# Mutational notes on a two-helix minibinder against DegU

The target is the transcriptional regulatory protein DegU from Actinomycetes, in a sequence that may cover only one of its domains. All structures and outcomes below are computed, not measured: each effect is read from a predicted complex and a score of its binding interface.

Target sequence: MSRVTVTVDAEDAVSRAGVLAMLRRRPEFELVDAHEAAEVTVMVLDQLDDEGEQRMRALRSEWQTRIVLLVRQIETQRLTTAIDCGVVGLMLRAEVSPDSLPQAVLAAASGRGSMSGDLLSRLFEQVSRLQRQADTGQAVGLSYLTGREQDVLRLVADGLDTTEIAAKLSYSERTVKKCLYELNSRLQLRNRAHAVGYAMRHGLI

Starting binder sequence: MFSEPFSLVDDDVDDEEDRRLMREARRAFTTAERIYERLIRDFDDLDDDEISSSLSRVRRYTRIGMFFVRLARNR

Predicted structure:
Amino acid sequence: MSRVTVTVDAEDAVSRAGVLAMLRRRPEFELVDAHEAAEVTVMVLDQLDDEGEQRMRALRSEWQTRIVLLVRQIETQRLTTAIDCGVVGLMLRAEVSPDSLPQAVLAAASGRGSMSGDLLSRLFEQVSRLQRQADTGQAVGLSYLTGREQDVLRLVADGLDTTEIAAKLSYSERTVKKCLYELNSRLQLRNRAHAVGYAMRHGLI
Amino acid sequence: MFSEPFSLVDDDVDDEEDRRLMREARRAFTTAERIYERLIRDFDDLDDDEISSSLSRVRRYTRIGMFFVRLARNR
């Protein structure tokens, strides 16, 4: 039975050394320096931000490596993003141990998933909320914004007018106006300032 | 030779979590399918950005569904 090839992608040397120490003692693993040779990448972050998302997507597109993500904390709305980026295992760093980390890596290598119980409970709640909003979307408001809608509303919140937004996003002014009109109509909002206020209060932007 | 009855307590807890995981996977796949069907129905009325957004949402819900399946397989 061949060993599982693993690499560690960590923000700092201490985190990298700690994860390597947990894996190095196990005969199931072959530690490699490069992602192109690794069946599993253990990625260590403090929080998942846009830079971390980009790095995970790049790993998936360039190398056929499965990602186990270790985080100190993660916002609930980022849980589905991590999954969309290709994560198959997600653990809080506080729960990482010489037993739990090898188990998560082995699961990933065999095409299985892993998730800390607290994170799983939060994921169930987030997905249930998203599903209910999709089922009743016309009545609830801004909780289900398209990417275009989010981009436009963020720039409205920054004080840009329709012309400036169109230029920045490479849309026509007509497209920007249509987006705002349909958003307000769909969500029964009076104007774009009302839509921005609602989106900010509910963490949509 | 008679075997011991299968314990229902431990299996019921594990089975309930697996059933929840598979239920959530099916719901995610159904959501992806619904989004795809709407995209096809409304295609002529959508611009390229709206089409791209809908496809990204299909991929996202499909990946959520697959993640729940992968968790259930670990049981």
């Amino acid at each position: 039975m061949s060993r599982v090839t693993v690499t560690v992608d960590a923000e700092d040397a201490v985190s990298r050394a700690g994860v390597l120490a947990m894996l190095r003692r196990r005969p199931e693993f072959e530690l490699v320096d490069a992602h192109e040779a690794a069946e599993v990448t253990v990625m260590v972050l403090d929080q998942l931000d846009d830079e971390g998302e980009q790095r995970m997507r790049a790993l998936r597109s360039e190398w056929q490596t499965r990602i186990v993500l270790l985080v100190r904390q993660i916002e609930t709305q980022r849980l589905t993003t991590a999954i969309d980026c290709g994560v198959v295992g997600l653990m809080l760093r506080a729960e990482v141990s010489p037993d739990s980390l090898p188990q998560a890596v082995l699961a990933a290598a065999s095409g299985r998933g892993s998730m800390s119980g607290d994170l799983l409970s939060r994921l169930f709640e987030q997905v249930s909320r998203l599903q209910r909003q999709a089922d009743t979307g016309q009545a609830v408001g801004l909780s289900y914004l398209t990417g275009r809608e989010q981009d436009v509303l963020r720039l409205v919140a920054d004080g840009l007018d329709t012309t400036e937004i169109a230029a920045k996003l490479s849309y026509s002014e007509r497209t920007v106006k249509k987006c705002l009109y349909e958003l307000n109509s769909r969500l029964q909002l009076r104007n774009r300032a009302h839509a921005v206020g609602y989106a900010m209060r509910h963490g949509l932007i | 030779m008679f075997s011991e009855p299968f314990s229902l307590v431990d299996d019921d807890v594990d089975d309930e979590e697996d059933r929840r995981l598979m239920r959530e996977a099916r719901r995610a796949f159904t959501t992806a399918e619904r989004i795809y069907e709407r995209l096809i129905r409304d295609f002529d009325d959508l611009d390229d950005d709206e089409i791209s957004s809908s496809l990204s949402r299909v991929r996202r819900y499909t990946r959520i569904g697959m993640f729940f399946v992968r968790l259930a397989r670990n049981r």

## 1. F67→Y

The mutant F67→Y is predicted to bind far worse than the parent sequence, here the starting design, which therefore stays in place. Binder residue F67, on helix 2, lies against target residues I83, V88, M115 and L123. With tyrosine, the model finds no trustworthy placement, so the new contacts cannot be read. A likely reason is that the added hydroxyl is poorly suited to these largely nonpolar surroundings.

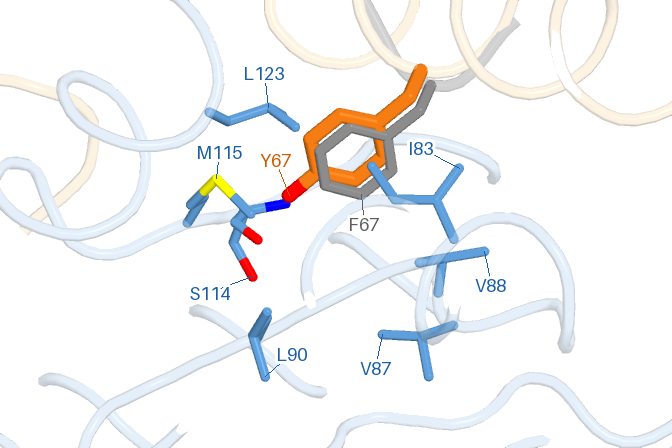
F67→Y, with the old side chain in gray, the new one in orange and target residues such as I83, V88, M115 and L123 in blue; the mutant is laid onto the earlier design's pose. Dashes in these pictures mark polar contacts in a single prediction; the text counts only contacts that most of the models share.

## 2. D49→Q/R60→Y/L71→Y

The triple mutant D49→Q/R60→Y/L71→Y carries a large predicted loss, and the parent sequence is unchanged. All three positions are on helix 2. In the parent, D49 has no steady target contact, R60 hydrogen-bonds to the target's T80 and forms a salt bridge with its D84, and L71 rests on G113, S114 and M115. The mutant has no reliable pose. Losing the positive charge opposite D84 may contribute, but the three mutations cannot be separated here.

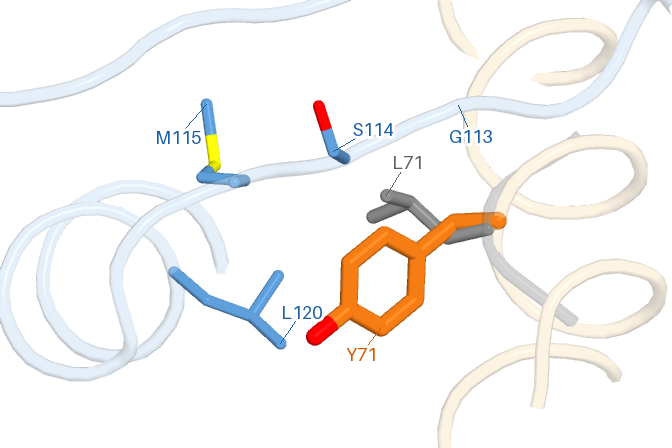
L71→Y, laid onto the earlier design's pose, with target residues G113, S114, M115 and L120.

## 3. Y61→F

The mutant Y61→F is predicted to bind better, and it becomes the new parent sequence. On helix 2, Y61 only grazes the target's L130 and Q131, whereas F61 sits firmly against both. The binder also shifts: I35 and R57 now touch the target's A134, and the side chain of R38 hydrogen-bonds to that residue's backbone. Removing a polar hydroxyl beside the nonpolar L130 probably helps.

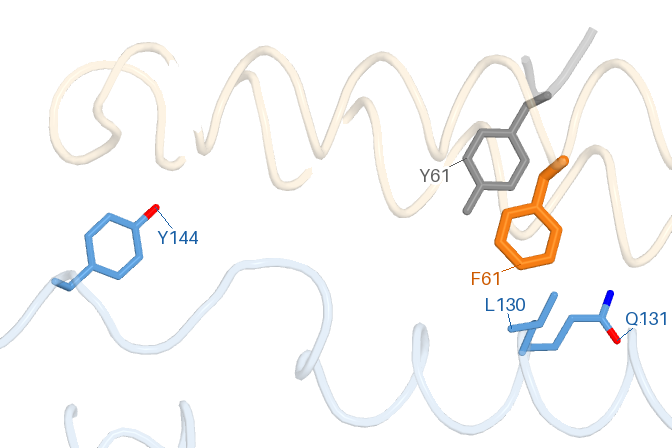
Y61→F, with target residues L130, Q131 and Y144.

## 4. Y36→F/S56→R/R57→Q

The triple mutant Y36→F/S56→R/R57→Q shows a further predicted gain, and all three mutations pass into the parent sequence. Residue 36, on helix 1, and residue 56, on helix 2, have no steady target contact before or after. Residue 57, also on helix 2, moves from the target's A134 to its S143 as the pose shifts, while the binder's R60 leaves D84. These contacts do not explain the gain, nor do they show which mutation matters.

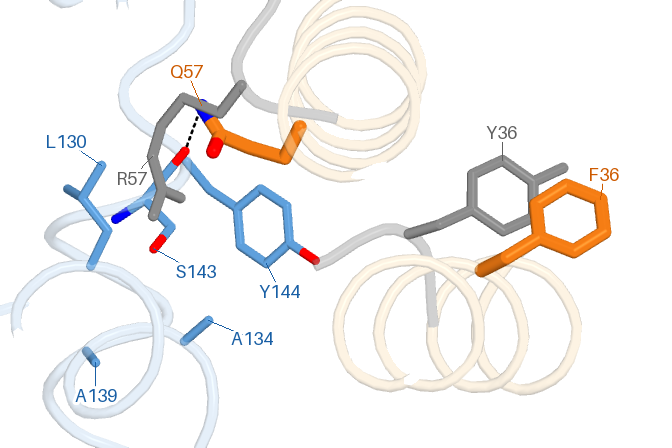
R57→Q and Y36→F, with target residues L130, A134, A139, S143 and Y144.

## 5. R27→K/D49→E/L71→V

For the mutant R27→K/D49→E/L71→V, predicted binding is essentially unchanged, and the parent sequence stays. On helix 1, residue 27 keeps the hydrogen bond from its backbone to the target's Q131 but loses the one from its side chain. On helix 2, E49 gives up D49's contact with T146, and V71 touches only G113 where L71 also reached S114 and M115. The binder's N74 gains contacts with R112 and G113, which may offset some of these losses.

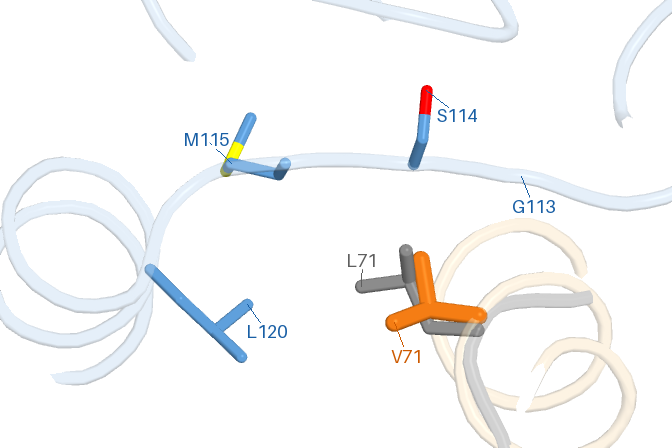
L71→V, with target residues G113, S114, M115 and L120.

## 6. R27→K

Taken alone, R27→K also leaves predicted binding about level, and it is not carried forward. The lysine again loses the side-chain hydrogen bond to the target's Q131, while the backbone bond to the same residue remains. The conserved positive charge and the surviving backbone bond plausibly explain why so little changes.

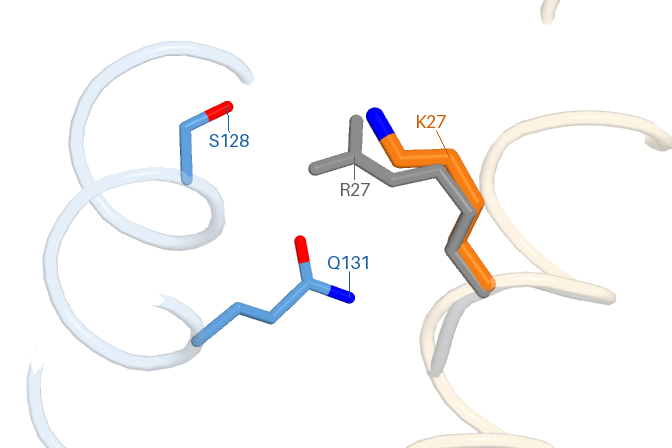
R27→K, with target residues S128 and Q131.

## 7. R73→Q

The mutant R73→Q is predicted to bind about as well as the parent sequence, which is retained. Residue 73 lies in the loop after helix 2. The arginine has only a marginal contact with the target's R112, and the glutamine lightly meets G111 and R112. N74 gains hydrogen bonds to R112 and to the backbone of G113. Since residue 73 contributes little contact in either form, a small effect is unsurprising.

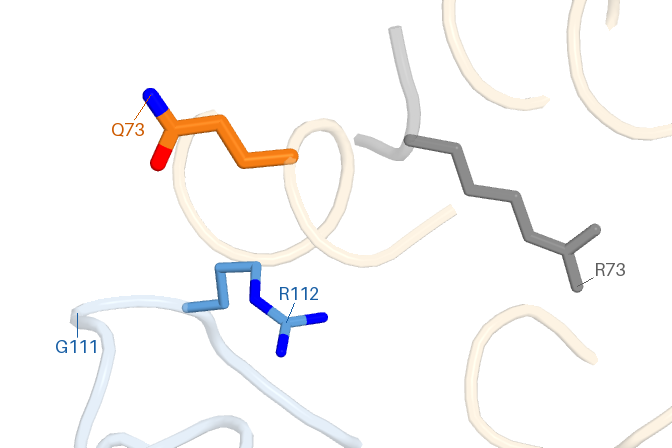
R73→Q, with target residues G111 and R112.

## 8. S53→E/Q57→Y/F61→V

The triple mutant S53→E/Q57→Y/F61→V is predicted to bind far worse, so the parent sequence stands. All three sites are on helix 2. S53 had touched the target's Y144 and hydrogen-bonded to the backbone of L145; E53 does neither. Y57 trades S143 for L130 and a hydrogen bond to Q133, and V61 keeps only a faint contact with L130. The pose shifts, costing R27 its backbone bond to Q131 and I64 its contact with V127. The smaller side chain at 61 may fill less space beside L130, but its share of the loss is not isolated.

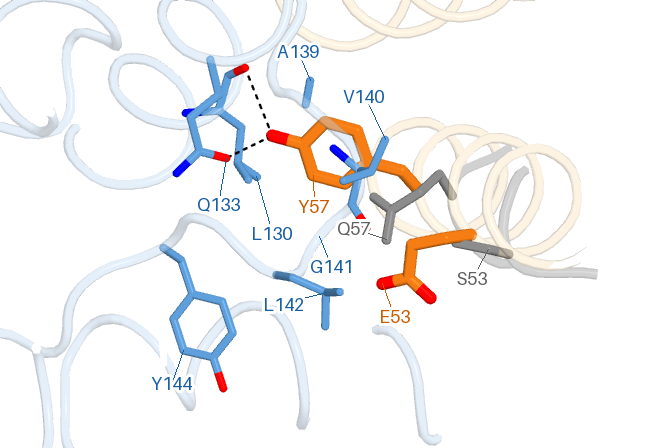
S53→E and Q57→Y, with target residues including L130, Q133, Y144 and the stretch A139 to L142.

## 9. S3→F/V9→L/F61→L

The mutant S3→F/V9→L/F61→L shows a plain predicted loss, and none of its mutations is kept. Residue 3, in the leading loop, and residue 9, on helix 1, have no steady target contact in either form. On helix 2, L61 still meets the target's L130 but no longer Q131. The pose shifts as well: R27 loses its backbone bond to Q131 and gains a hydrogen bond to S128, while I64 exchanges V127 for I83. Leucine lacks phenylalanine's aromatic ring, which may matter at 61.

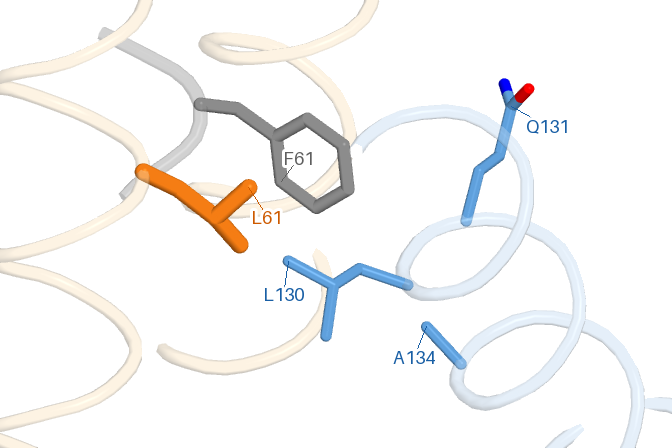
F61→L, with target residues L130, Q131 and A134.

## 10. E17→F/L21→A/L71→Q

The triple mutant E17→F/L21→A/L71→Q has a large predicted loss, leaving the parent sequence in place. On helix 1, F17 gains a firm contact with the target's L120, but A21 loses L21's contacts with L120 and F124. On helix 2, Q71 keeps G113 and S114 and loses M115. Two nonpolar side chains are thus shortened or made polar, which probably outweighs the new phenylalanine, though the individual effects remain entangled.

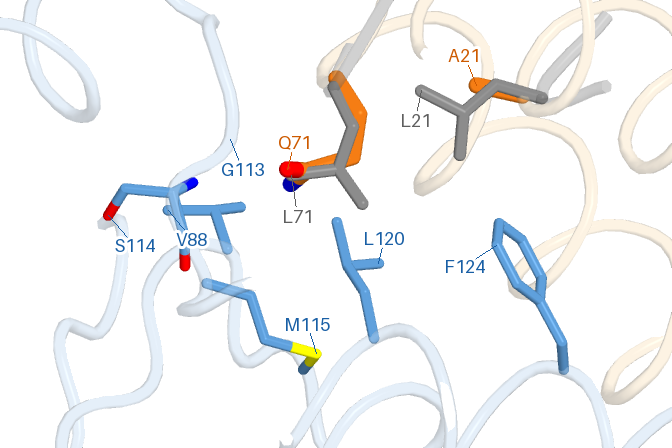
L71→Q and L21→A, with target residues V88, G113, S114, M115, L120 and F124.

## 11. I35→L

The mutant I35→L brings no appreciable predicted change, and the parent sequence keeps its isoleucine. On helix 1, I35 touches the target's Y144, while L35 touches A134 instead. The two side chains are similar in size and equally nonpolar, which fits the even result.

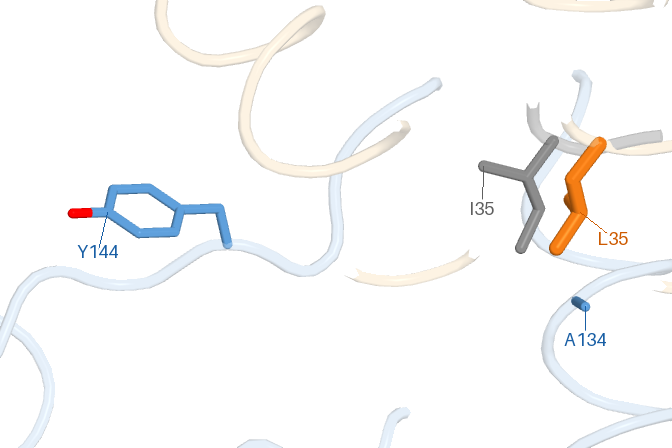
I35→L, with target residues A134 and Y144.

## 12. E24→K/I64→E/F68→Y

The mutant E24→K/I64→E/F68→Y is predicted to bind far worse, and the parent sequence is untouched. In the parent, E24 on helix 1 lies against the target's F124; on helix 2, I64 meets T80 and V127, and F68 meets L123, F124 and V127. The mutant has no dependable pose, so its contacts are unknown. A negative charge at 64, facing the nonpolar V127, is a plausible contributor, but the mutations are not separated.

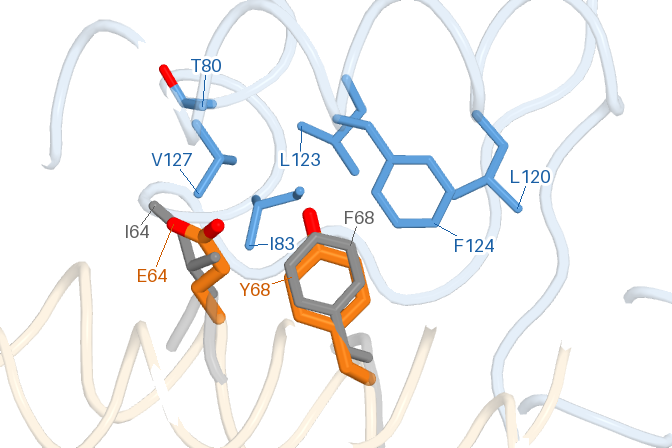
F68→Y and I64→E, laid onto the earlier design's pose, with target residues T80, I83, L120, L123, F124 and V127.

## 13. L71→Y

The single mutant L71→Y is predicted to diminish binding greatly, so L71 remains in the parent sequence. On paper, Y71 gains contacts: it meets the target's S114, M115 and L120, and its side chain hydrogen-bonds to the backbone of M115, although G113 is lost. The contact list therefore does not explain the loss. Tyrosine's greater bulk may simply suit this site poorly.

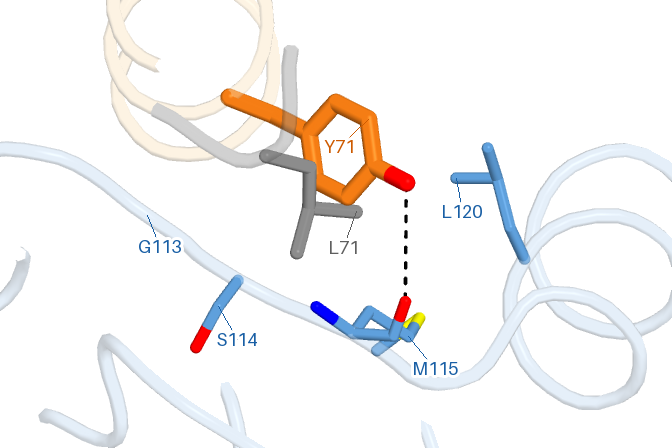
L71→Y, with target residues G113, S114, M115 and L120.

## 14. R70→D

The mutant R70→D also carries a large predicted loss, and the parent sequence keeps its arginine. Residue 70, on helix 2, stays against the target's R112 and keeps its backbone-to-backbone hydrogen bond with G113. An acid beside R112 might even look favorable by charge. The one recorded loss is elsewhere, in the salt bridge between the binder's R59 and the target's D84, and it gives at most a partial explanation.

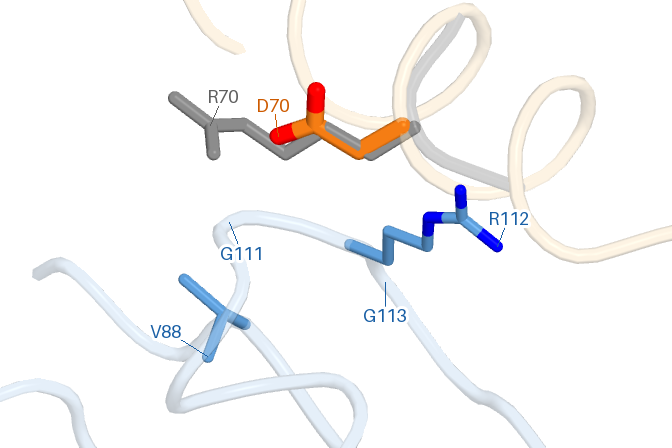
R70→D, with target residues V88, G111, R112 and G113.

## 15. D49→E/R60→L/F68→Y

The triple mutant D49→E/R60→L/F68→Y is predicted to bind better, and all three mutations enter the parent sequence. All are on helix 2. E49 loses contact with the target's T146. L60 gives up R60's hydrogen bond to T80 and its contact with L130, resting instead on T80 and D84. Y68 keeps L123 and F124 but leaves V127, and the binder's R63 now touches the target's R60. The contacts do not clearly account for the gain or assign it to one mutation.

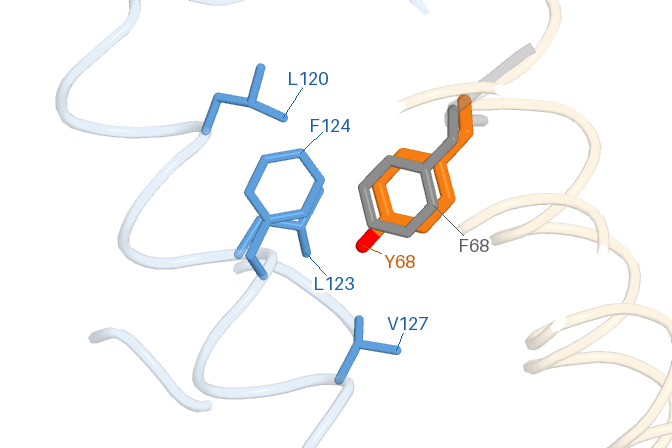
F68→Y, with target residues L120, L123, F124 and V127.

## 16. A28→S/F36→H/L71→V

With A28→S/F36→H/L71→V, predicted binding stays about the same, and the parent sequence is kept. On helix 1, residue 28 has only slight target contact and residue 36 has none, before and after. On helix 2, V71 again retains only G113. Y68 gains the target's L120 and N74 gains R112 and G113, while R63 loses R60. Valine remains nonpolar, which may help explain why the shorter side chain is tolerated.

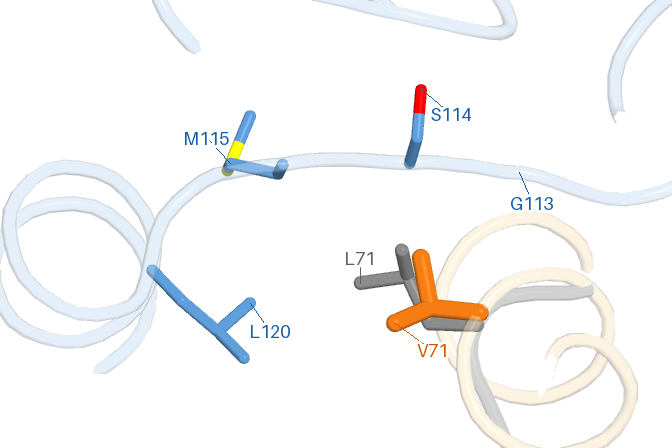
L71→V, with target residues G113, S114, M115 and L120.

## 17. M1→G

The mutant M1→G is predicted to bind no differently in any meaningful way, and the parent sequence stands. Residue 1, in the leading loop, has no steady target contact in either form. The pose shifts somewhat, but with no contact at stake, a neutral result is reasonable.

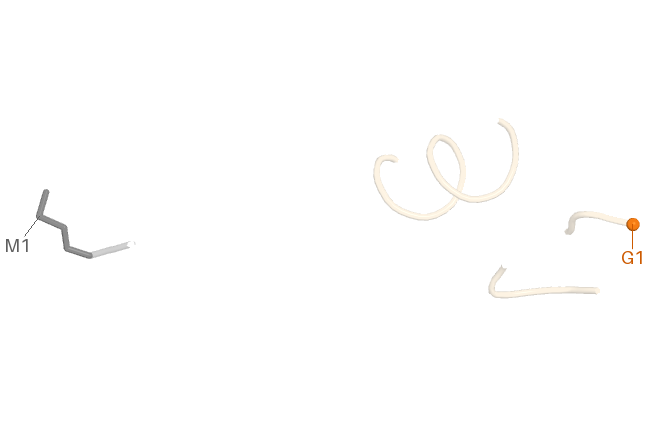
M1→G, with the old binder laid onto the new pose; no target residue is close enough to be drawn.

## Final sequence

The best design is the mutant from section 15, which also carries the mutations kept in sections 3 and 4. Its predicted gain over the starting design is large, and its modelled interface is confident.

Final binder sequence: MFSEPFSLVDDDVDDEEDRRLMREARRAFTTAERIFERLIRDFDDLDDEEISSSLRQVRLFTRIGMFYVRLARNR

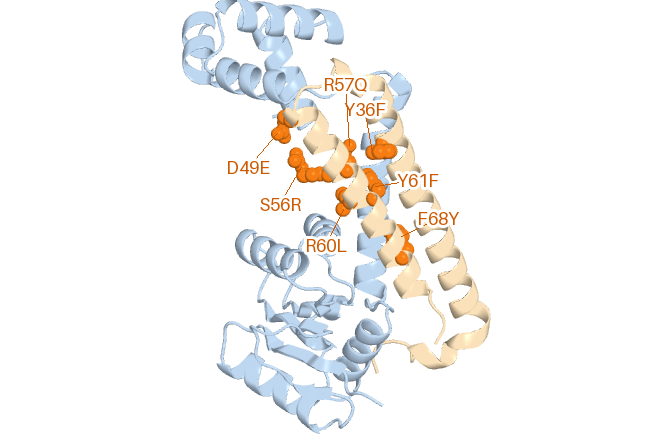
The whole final complex, with the target in pale blue, the binder in pale orange and the side chains that differ from the start as orange spheres.

## What this target wants from a binder

The predictions favor a nonpolar face on helix 2. Position 67 is best served by phenylalanine against the target's I83, V88, M115 and L123; a single added hydroxyl is costly. Position 61 also favors phenylalanine, beside L130 and Q131: tyrosine scores lower, and valine and leucine appear only in losing combinations.

Position 71 favors a nonpolar side chain of modest size near G113 to M115. Leucine serves well, valine is tolerated in combinations, and tyrosine alone is costly; glutamine appears only in a losing combination. Position 70 favors arginine over aspartate, for reasons the contacts leave open. Nonpolar residues at 21 and 64 look sensible, but their replacements were never tested alone.

Near the target's D84, the binder's R59 and R63 supply matching positive charge. Leucine at 60 belongs to the best design, though its own effect is unresolved. So is that of tyrosine at 68, which occurs in both a winning and a losing combination.

Positions 27 and 35 accept close substitutes, and 1 and 73 tolerate the changes tried. What the predictions advise against is extra polarity at 67, bulk at 71 and negative charge at 70.